Student: The target is the ribosomal silencing factor RsfS from an unclassified Planctomycetota bacterium: MTPRQLALLAAEVCDEKKAKEIIVLDVRKITTISDYFIVCSTTNERQARAIAEGMRMRMKELGRREMGVEGIEDARWVLQDFGDIVLHIFHESQREFYDIEGLWADAKQVRWKKASKKS

The starting nanobody is: QVQLVESGGGLVQAGGSLRLSCAASGAISSISSMTWFRQAPGKEREFVAAVHLRLGLTTYLPSVKGRFTISRDNAKNTVYLQMSSLKPEDTAVYYCGGSPGPRIGRPEDADYWGQGTQVTVSS

In silico complex, binder last:
Amino acid sequence: MTPRQLALLAAEVCDEKKAKEIIVLDVRKITTISDYFIVCSTTNERQARAIAEGMRMRMKELGRREMGVEGIEDARWVLQDFGDIVLHIFHESQREFYDIEGLWADAKQVRWKKASKKS
Amino acid sequence: QVQLVESGGGLVQAGGSLRLSCAASGAISSISSMTWFRQAPGKEREFVAAVHLRLGLTTYLPSVKGRFTISRDNAKNTVYLQMSSLKPEDTAVYYCGGSPGPRIGRPEDADYWGQGTQVTVSS
């Protein structure tokens, strides 16, 4: 899987767990740390942990190592680093506080929603 | 154990600039973020700015956005706060805090503290 495909997978995991304000940012021209950031908001600690665990399991199935995780204890800002991508899970009360828009204002947003499905 | 030492405070006229430094030593691998707080007389300690040491992510108190810039020098284990367009309301003791995770914004999120450096902005 390419880094872009991994980023879309992360967005799908967030969506499956009912996260809000899911965005995918192409940060390759912003930083050398990672290729994509995936950002989402949650309403409680259980939801944030479910996203992080779901993402760890999906990456393990792909043979991808979790390089690090921070903030899982209180889930105000969970940072899950997979190298090529970084997943950021914010409690909704913390989203504006961390100035995500200011930090990544120059990053291009990547469309992650699937094309309309027959339902 | 981590030791944090602030420097660079002083007296400055409104509109002026100062650069604060926070040098970290000891078991610095035990902290993930470094944060500036400030405490004005009669007020609680207030978040000012933070930087995630590995990822370089920054956050700011809204009232200082555009005036203050937090940065880091990982080779020196030092974090800086460049303050410009200073106002009398920025007068406070500025503290550097170190946290084990990205969680910031409250004084209780920091495990380690410096001694503080006084910033006084005269009108």
């Amino acid at each position: 899987m390419t880094p872009r495909q991994l980023a879309l997978l992360a967005a799908e995991v967030c969506d499956e767990k009912k996260a809000k304000e899911i965005i995918v940012l192409d940060v390759r021209k912003i930083t050398t740390i990672s290729d994509y950031f995936i950002v989402c908001s949650t309403t409680n600690e259980r939801q944030a942990r479910a996203i992080a665990e779901g993402m760890r399991m999906r990456m393990k199935e792909l043979g991808r190592r979790e390089m690090g995780v921070e903030g899982i204890e209180d889930a105000r800002w969970v940072l899950q680093d997979f190298g090529d991508i970084v997943l950021h899970i914010f409690h909704e009360s913390q989203r504006e506080f961390y100035d995500i828009e200011g930090l990544w204002a120059d990053a291009k947003q990547v469309r992650w929603k699937k094309a309309s499905k027959k339902s | 154990q981590v030791q944090l030492v602030e420097s660079g405070g002083g007296l400055v006229q409104a509109g002026g600039s100062l650069r604060l430094s926070c040098a970290a030593s000891g078991a610095i691998s035990s902290i993930s973020s470094m944060t500036w707080f400030r405490q004005a007389p009669g007020k609680e300690r207030e978040f000012v700015a933070a930087v995630h040491l590995r990822l370089g992510l920054t956050t700011y108190l809204p009232s200082v956005k555009g005036r203050f810039t937090i940065s880091r020098d990982n080779a020196k284990n030092t974090v800086y706060l460049q303050m410009s367009s200073l106002k009398p309301e920025d007068t406070a003791v500025y503290y550097c805090g170190g946290s084990p995770g990205p969680r910031i914004g409250r004084p209780e999120d920091a495990d380690y503290w410096g001694q503080g450096t006084q910033v006084t902005v005269s009108s």

With each chain numbered sequentially, how does the binder sit?

Tutor: All structures and outcomes here are computed, and none is confirmed by experiment. In CDR2, binder L55 and L57 cover hydrophobic target residues, including I33, F37, W77 and L79, while binder H52 and R54 engage target E70. CDR3 lies along target R76, W77 and Y98, and framework F47 meets target F97.

Student: What does L55→I + R103→Y do? Binder L55 touches target I33 and L79, while binder R103 pairs with target D74 beside the like-charged R76.

Tutor: Predicted binding is essentially unchanged, so the start remains the running best. The isoleucine keeps the same partners, and the tyrosine moves to target W77 and Y98, perhaps offsetting the lost salt bridge.

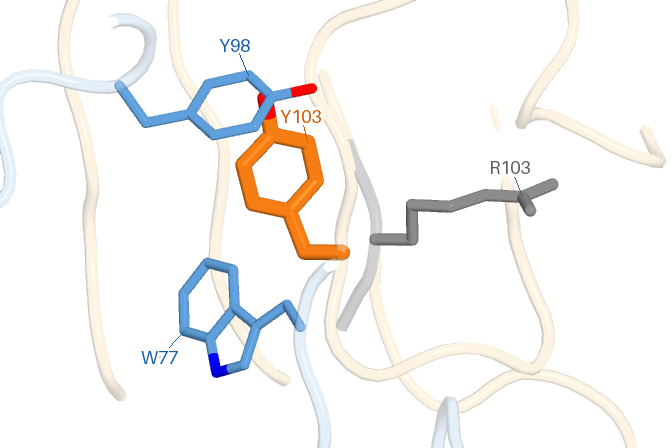
R103→Y near target W77 and Y98, with the old binder overlaid on the new pose, the old side chain gray, the new orange and target residues blue. Only one of the repeated predictions is pictured each time, with dashes for its possible hydrogen bonds; the discussion ignores those that don't recur across predictions.

Student: And L53→G? Binder L53 has no consistent target contact.

Tutor: It is predicted to bind more tightly and becomes the running best. The pose shifts: the glycine grazes target E70, binder R54 gains a backbone hydrogen bond to that glutamate but loses target D81, and binder H52 trades target E70 and L79 for W77. Glycine's flexibility may let the loop settle differently.

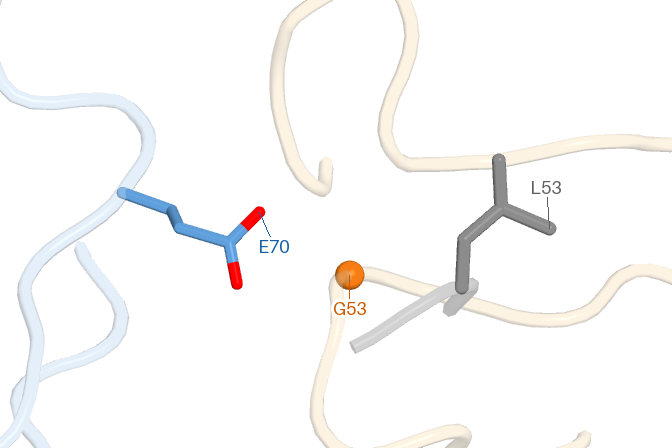
L53→G near target E70, with the old binder overlaid on the new pose.

Student: Binder G105 makes a backbone hydrogen bond to target Y98. What about G105→D?

Tutor: It scores far below the running best. The binder cannot be placed reliably, so no contacts explain why. Possibly this version of CDR3 cannot accommodate the aspartate.

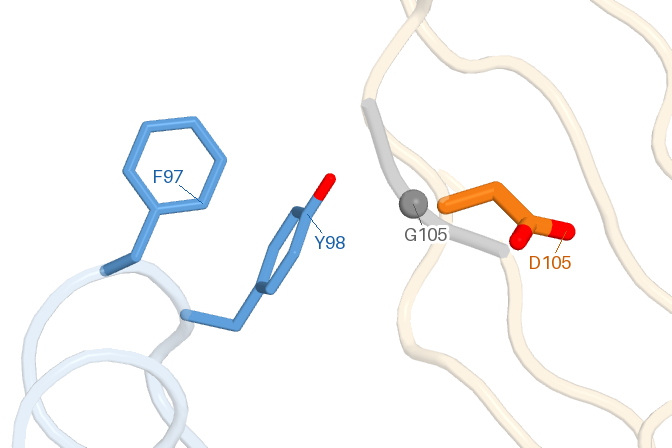
G105→D with target F97 and Y98.

Student: How does L55→F fare? That leucine now rests against target I33, L79, D81 and V86.

Tutor: Predicted binding is greatly reduced. The phenylalanine retains only target L79 and D81, and binder L57 also loses target I33. The ring probably fits this patch poorly.

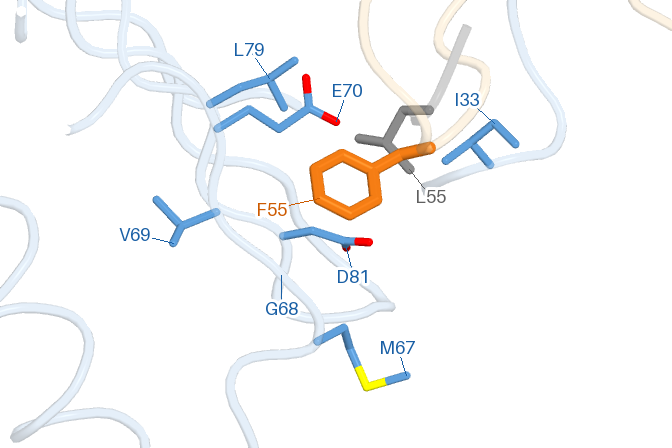
L55→F among target residues including I33, L79 and D81.

Student: What about G53→A, where the glycine just brushes target E70?

Tutor: This is expected to be a much weaker binder. The alanine finds no lasting partner, the pose shifts, and several starting contacts return, while binder R54 loses its backbone bond to target E70. Even a methyl group seems to disfavor the arrangement glycine allows.

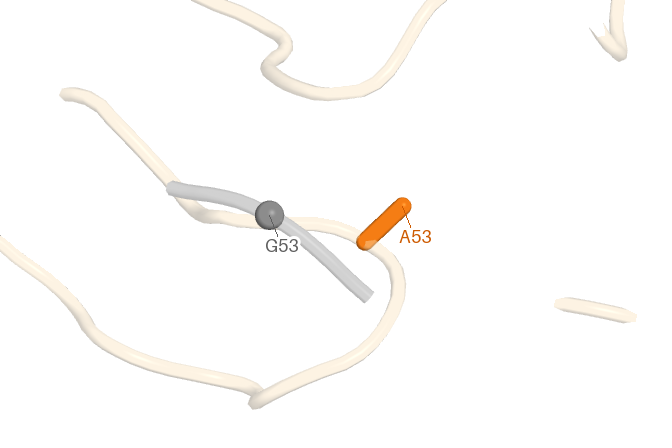
G53→A, with the old binder overlaid on the new pose.

Student: Binder R54 holds target E70 through packing, a backbone bond and a salt bridge. What happens with R54→T?

Tutor: It is predicted to bind more weakly. Threonine keeps the packing and backbone bond but replaces the salt bridge with a hydrogen bond, suggesting that positive charge matters here.

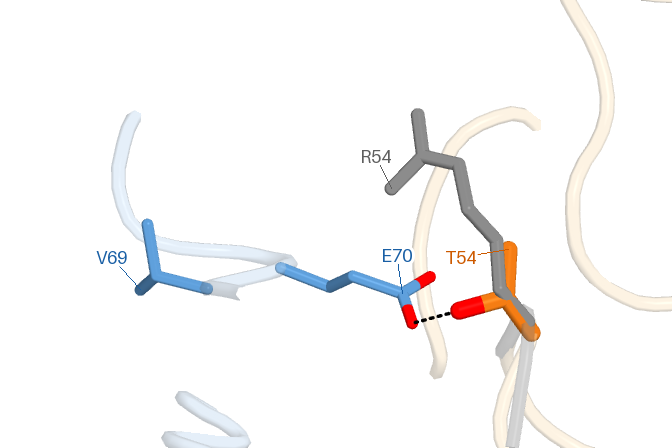
R54→T with target V69 and E70.

Student: And G56→Y + R103→I? Binder G56 skims target I33, and binder R103 pairs with target D74 while touching R76, W77 and Q94.

Tutor: Together they are predicted to impair binding severely. No dependable pose emerges, and this round cannot separate their effects.

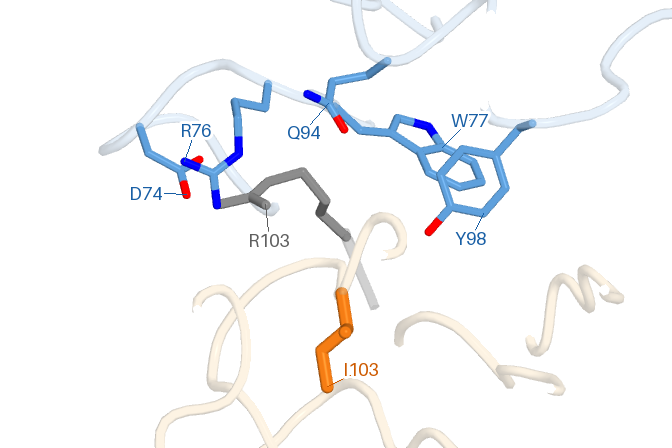
R103→I with target D74, R76, W77, Q94 and Y98.

Student: What of R54→L + P102→L? The arginine pairs with target E70, and the proline lies against target E70, G71, W77 and L79.

Tutor: The pair scores below the running best. Binder L54 keeps the backbone bond without the salt bridge, binder L102 loses target G71, and binder S32 loses its hydrogen bond to target E70. The missing charge would fit the threonine result, though neither substitution is isolated.

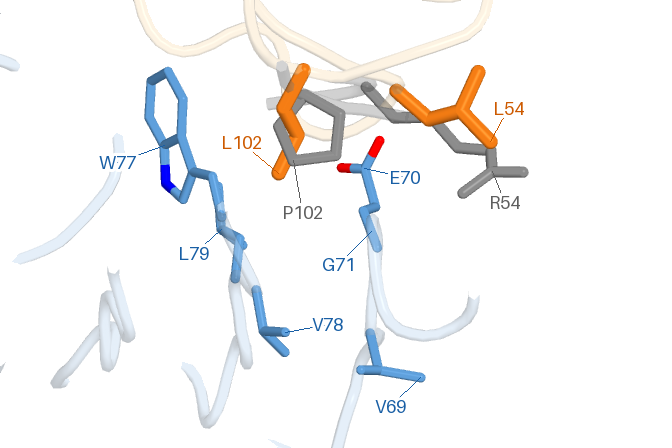
R54→L + P102→L with target residues including E70, G71, W77 and L79.

Student: What does R103→L do alone, replacing the partner of target D74?

Tutor: Predicted binding is sharply reduced, and the placement becomes uncertain. Losing the salt bridge may not be the whole reason, since the tyrosine variant loses it too. Leucine's branched shape may suit the site poorly.

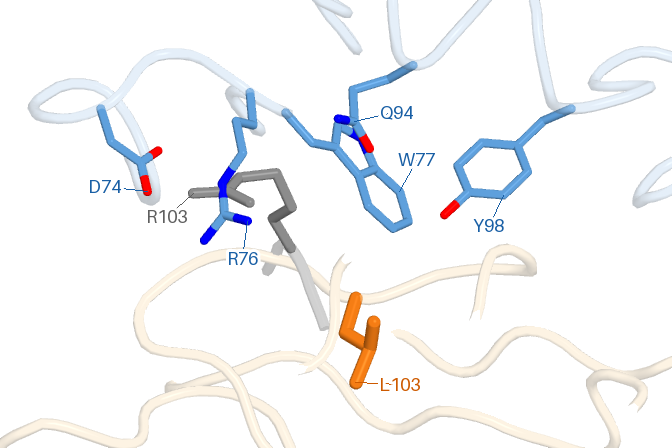
R103→L with target D74, R76, W77, Q94 and Y98.

Student: How about P102→I + G105→K? The proline sits against target W77 and its neighbors, and the glycine bonds to target Y98.

Tutor: That design scores far below the running best. Without a trustworthy pose, there are no contacts to implicate either substitution.

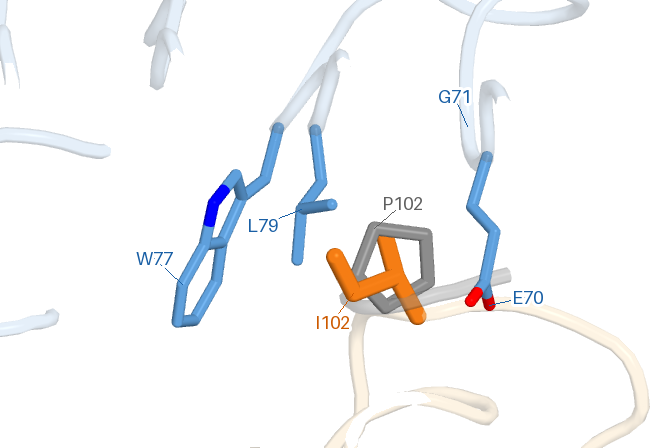
P102→I with target E70, G71, W77 and L79.

Student: And G53→F + P102→K, where both old residues touch target E70, the glycine only lightly?

Tutor: A much weaker binder is expected, with no reliable placement. Losing the glycine is a plausible cause, given the alanine result, but the lysine could contribute.

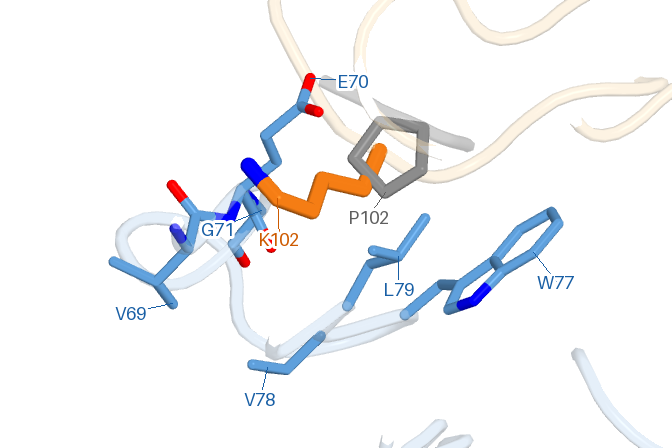
P102→K near target E70, W77 and L79, with the variant overlaid on the earlier design's pose.

Student: What about R54→Y + L55→F? The arginine engages target E70, and the leucine covers the patch around target I33 and L79.

Tutor: It is predicted to bind far more weakly. Its pose is unresolved, but it combines a lost charge with a phenylalanine that is already unfavorable alone.

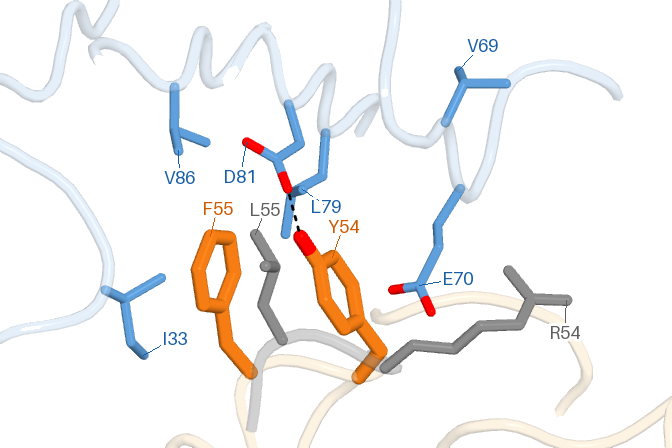
R54→Y + L55→F with target residues including I33, E70, L79 and D81.

Student: How does P102→L + R103→A fare? The proline touches target E70, G71, W77 and L79, and the arginine pairs with target D74 close to R76.

Tutor: Predicted binding is improved, and both join G53 in the running best. Binder L102 contacts target E70, W77 and L79, while binder A103 touches target R76 and Q94 and makes a backbone hydrogen bond to R76. Elsewhere, binder F47, R54 and T59 regain target F97, D81 and Y98, respectively. Alanine may relieve charge repulsion without leucine's bulk, but the credit belongs to the pair.

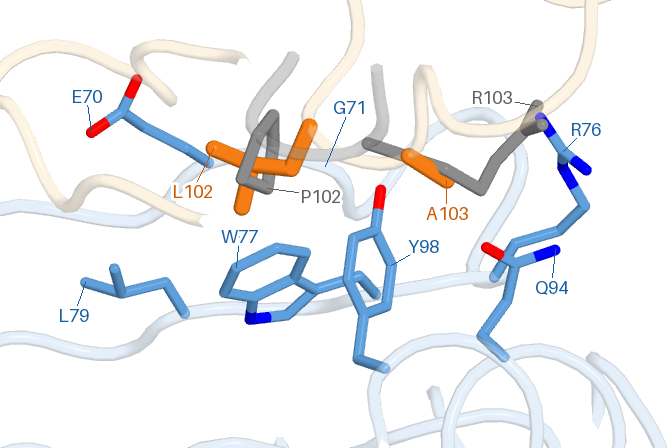
P102→L + R103→A with target residues including E70, R76, W77, L79 and Q94.

Student: Binder D109 forms a salt bridge with target R76. What does D109→E do?

Tutor: It scores about level with the running best, so D109 stays. The longer glutamate keeps that bridge and hydrogen-bonds to target Q94, but binder R54 loses target D81. These changes may cancel.

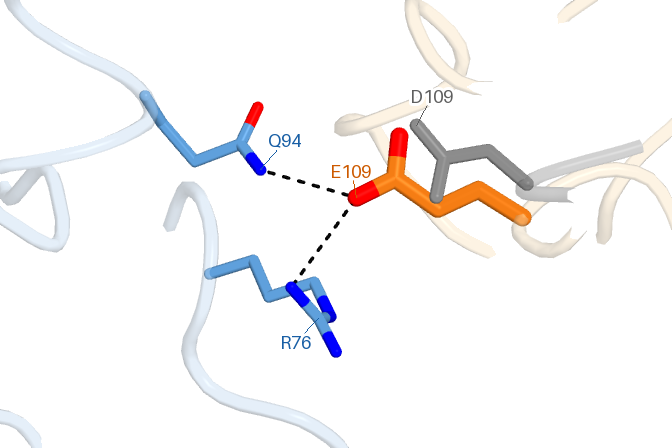
D109→E with target R76 and Q94.

Student: And H52→M? That histidine nestles against target W77 and Y98.

Tutor: The substitution is predicted to impair binding greatly. Methionine keeps only target W77, while binder F47 and T59 lose target F97 and Y98. The flat histidine ring may help seat the binder on this aromatic surface.

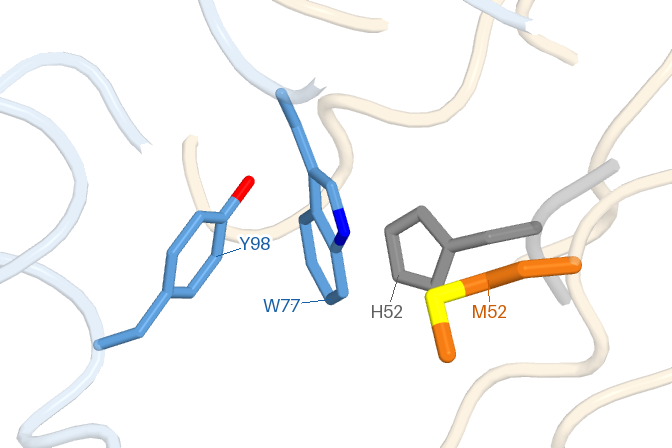
H52→M with target W77 and Y98.

Student: What does G105→D do on the current running best, where the glycine still bonds to target Y98?

Tutor: Here it is expected to be a stronger binder, and it becomes the running best. The aspartate keeps the backbone bond, forms a salt bridge with target R76, hydrogen-bonds to target Q94 and Y98, and touches target F97. Only P102→L + R103→A distinguishes this design from the earlier aspartate variant, so that pair probably lets the loop present the acid to target R76.

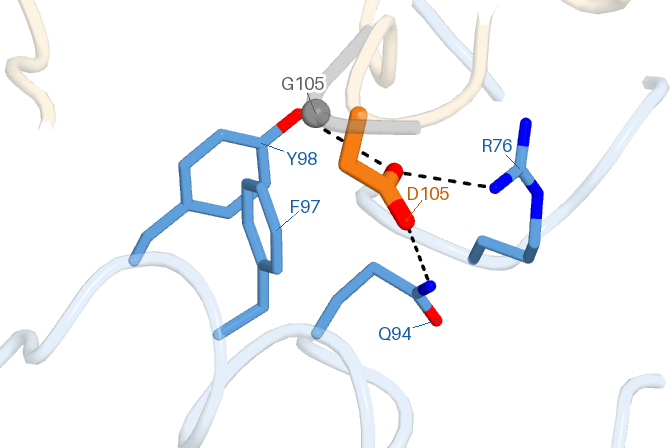
G105→D with target R76, Q94, F97 and Y98.

Student: Which design is best overall?

Tutor: The one carrying L53→G + P102→L + R103→A + G105→D, which scores far above the start and has a confidently predicted interface: QVQLVESGGGLVQAGGSLRLSCAASGAISSISSMTWFRQAPGKEREFVAAVHGRLGLTTYLPSVKGRFTISRDNAKNTVYLQMSSLKPEDTAVYYCGGSPGLAIDRPEDADYWGQGTQVTVSS

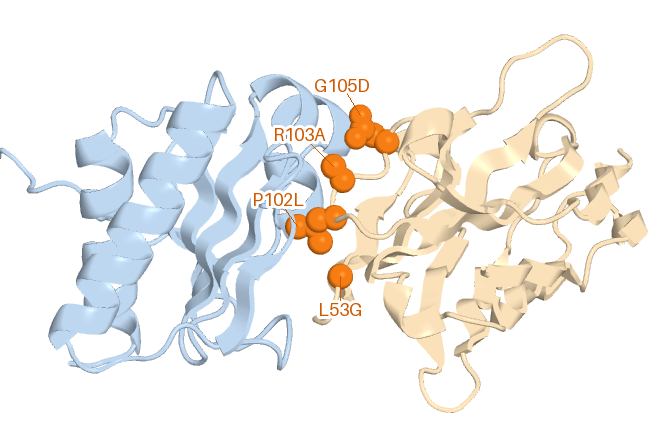
The final complex, with the target pale blue, the binder pale orange and side chains that differ from the start as orange spheres.

Student: What does this target want from a binder?

Tutor: In the binder's CDR2, the predictions favor histidine at 52 against target W77 and Y98, glycine at 53, and a positive arginine at 54 beside the acidic target E70 and D81. Binder position 55 suits an aliphatic side chain such as leucine against target I33 and L79.

In CDR3, they favor leucine at 102, over target W77 and L79, together with a small alanine at 103. With that pair present, aspartate at binder 105 engages target R76, Q94 and Y98, and either acid at binder 109 also pairs with target R76.

On the binder, they argue against adding a side chain at 53, removing the charge at 54, or placing methionine at 52, phenylalanine at 55 or leucine at 103. They also disfavor aspartate at 105 while P102 and R103 remain, so that position has to be chosen together with its neighbors.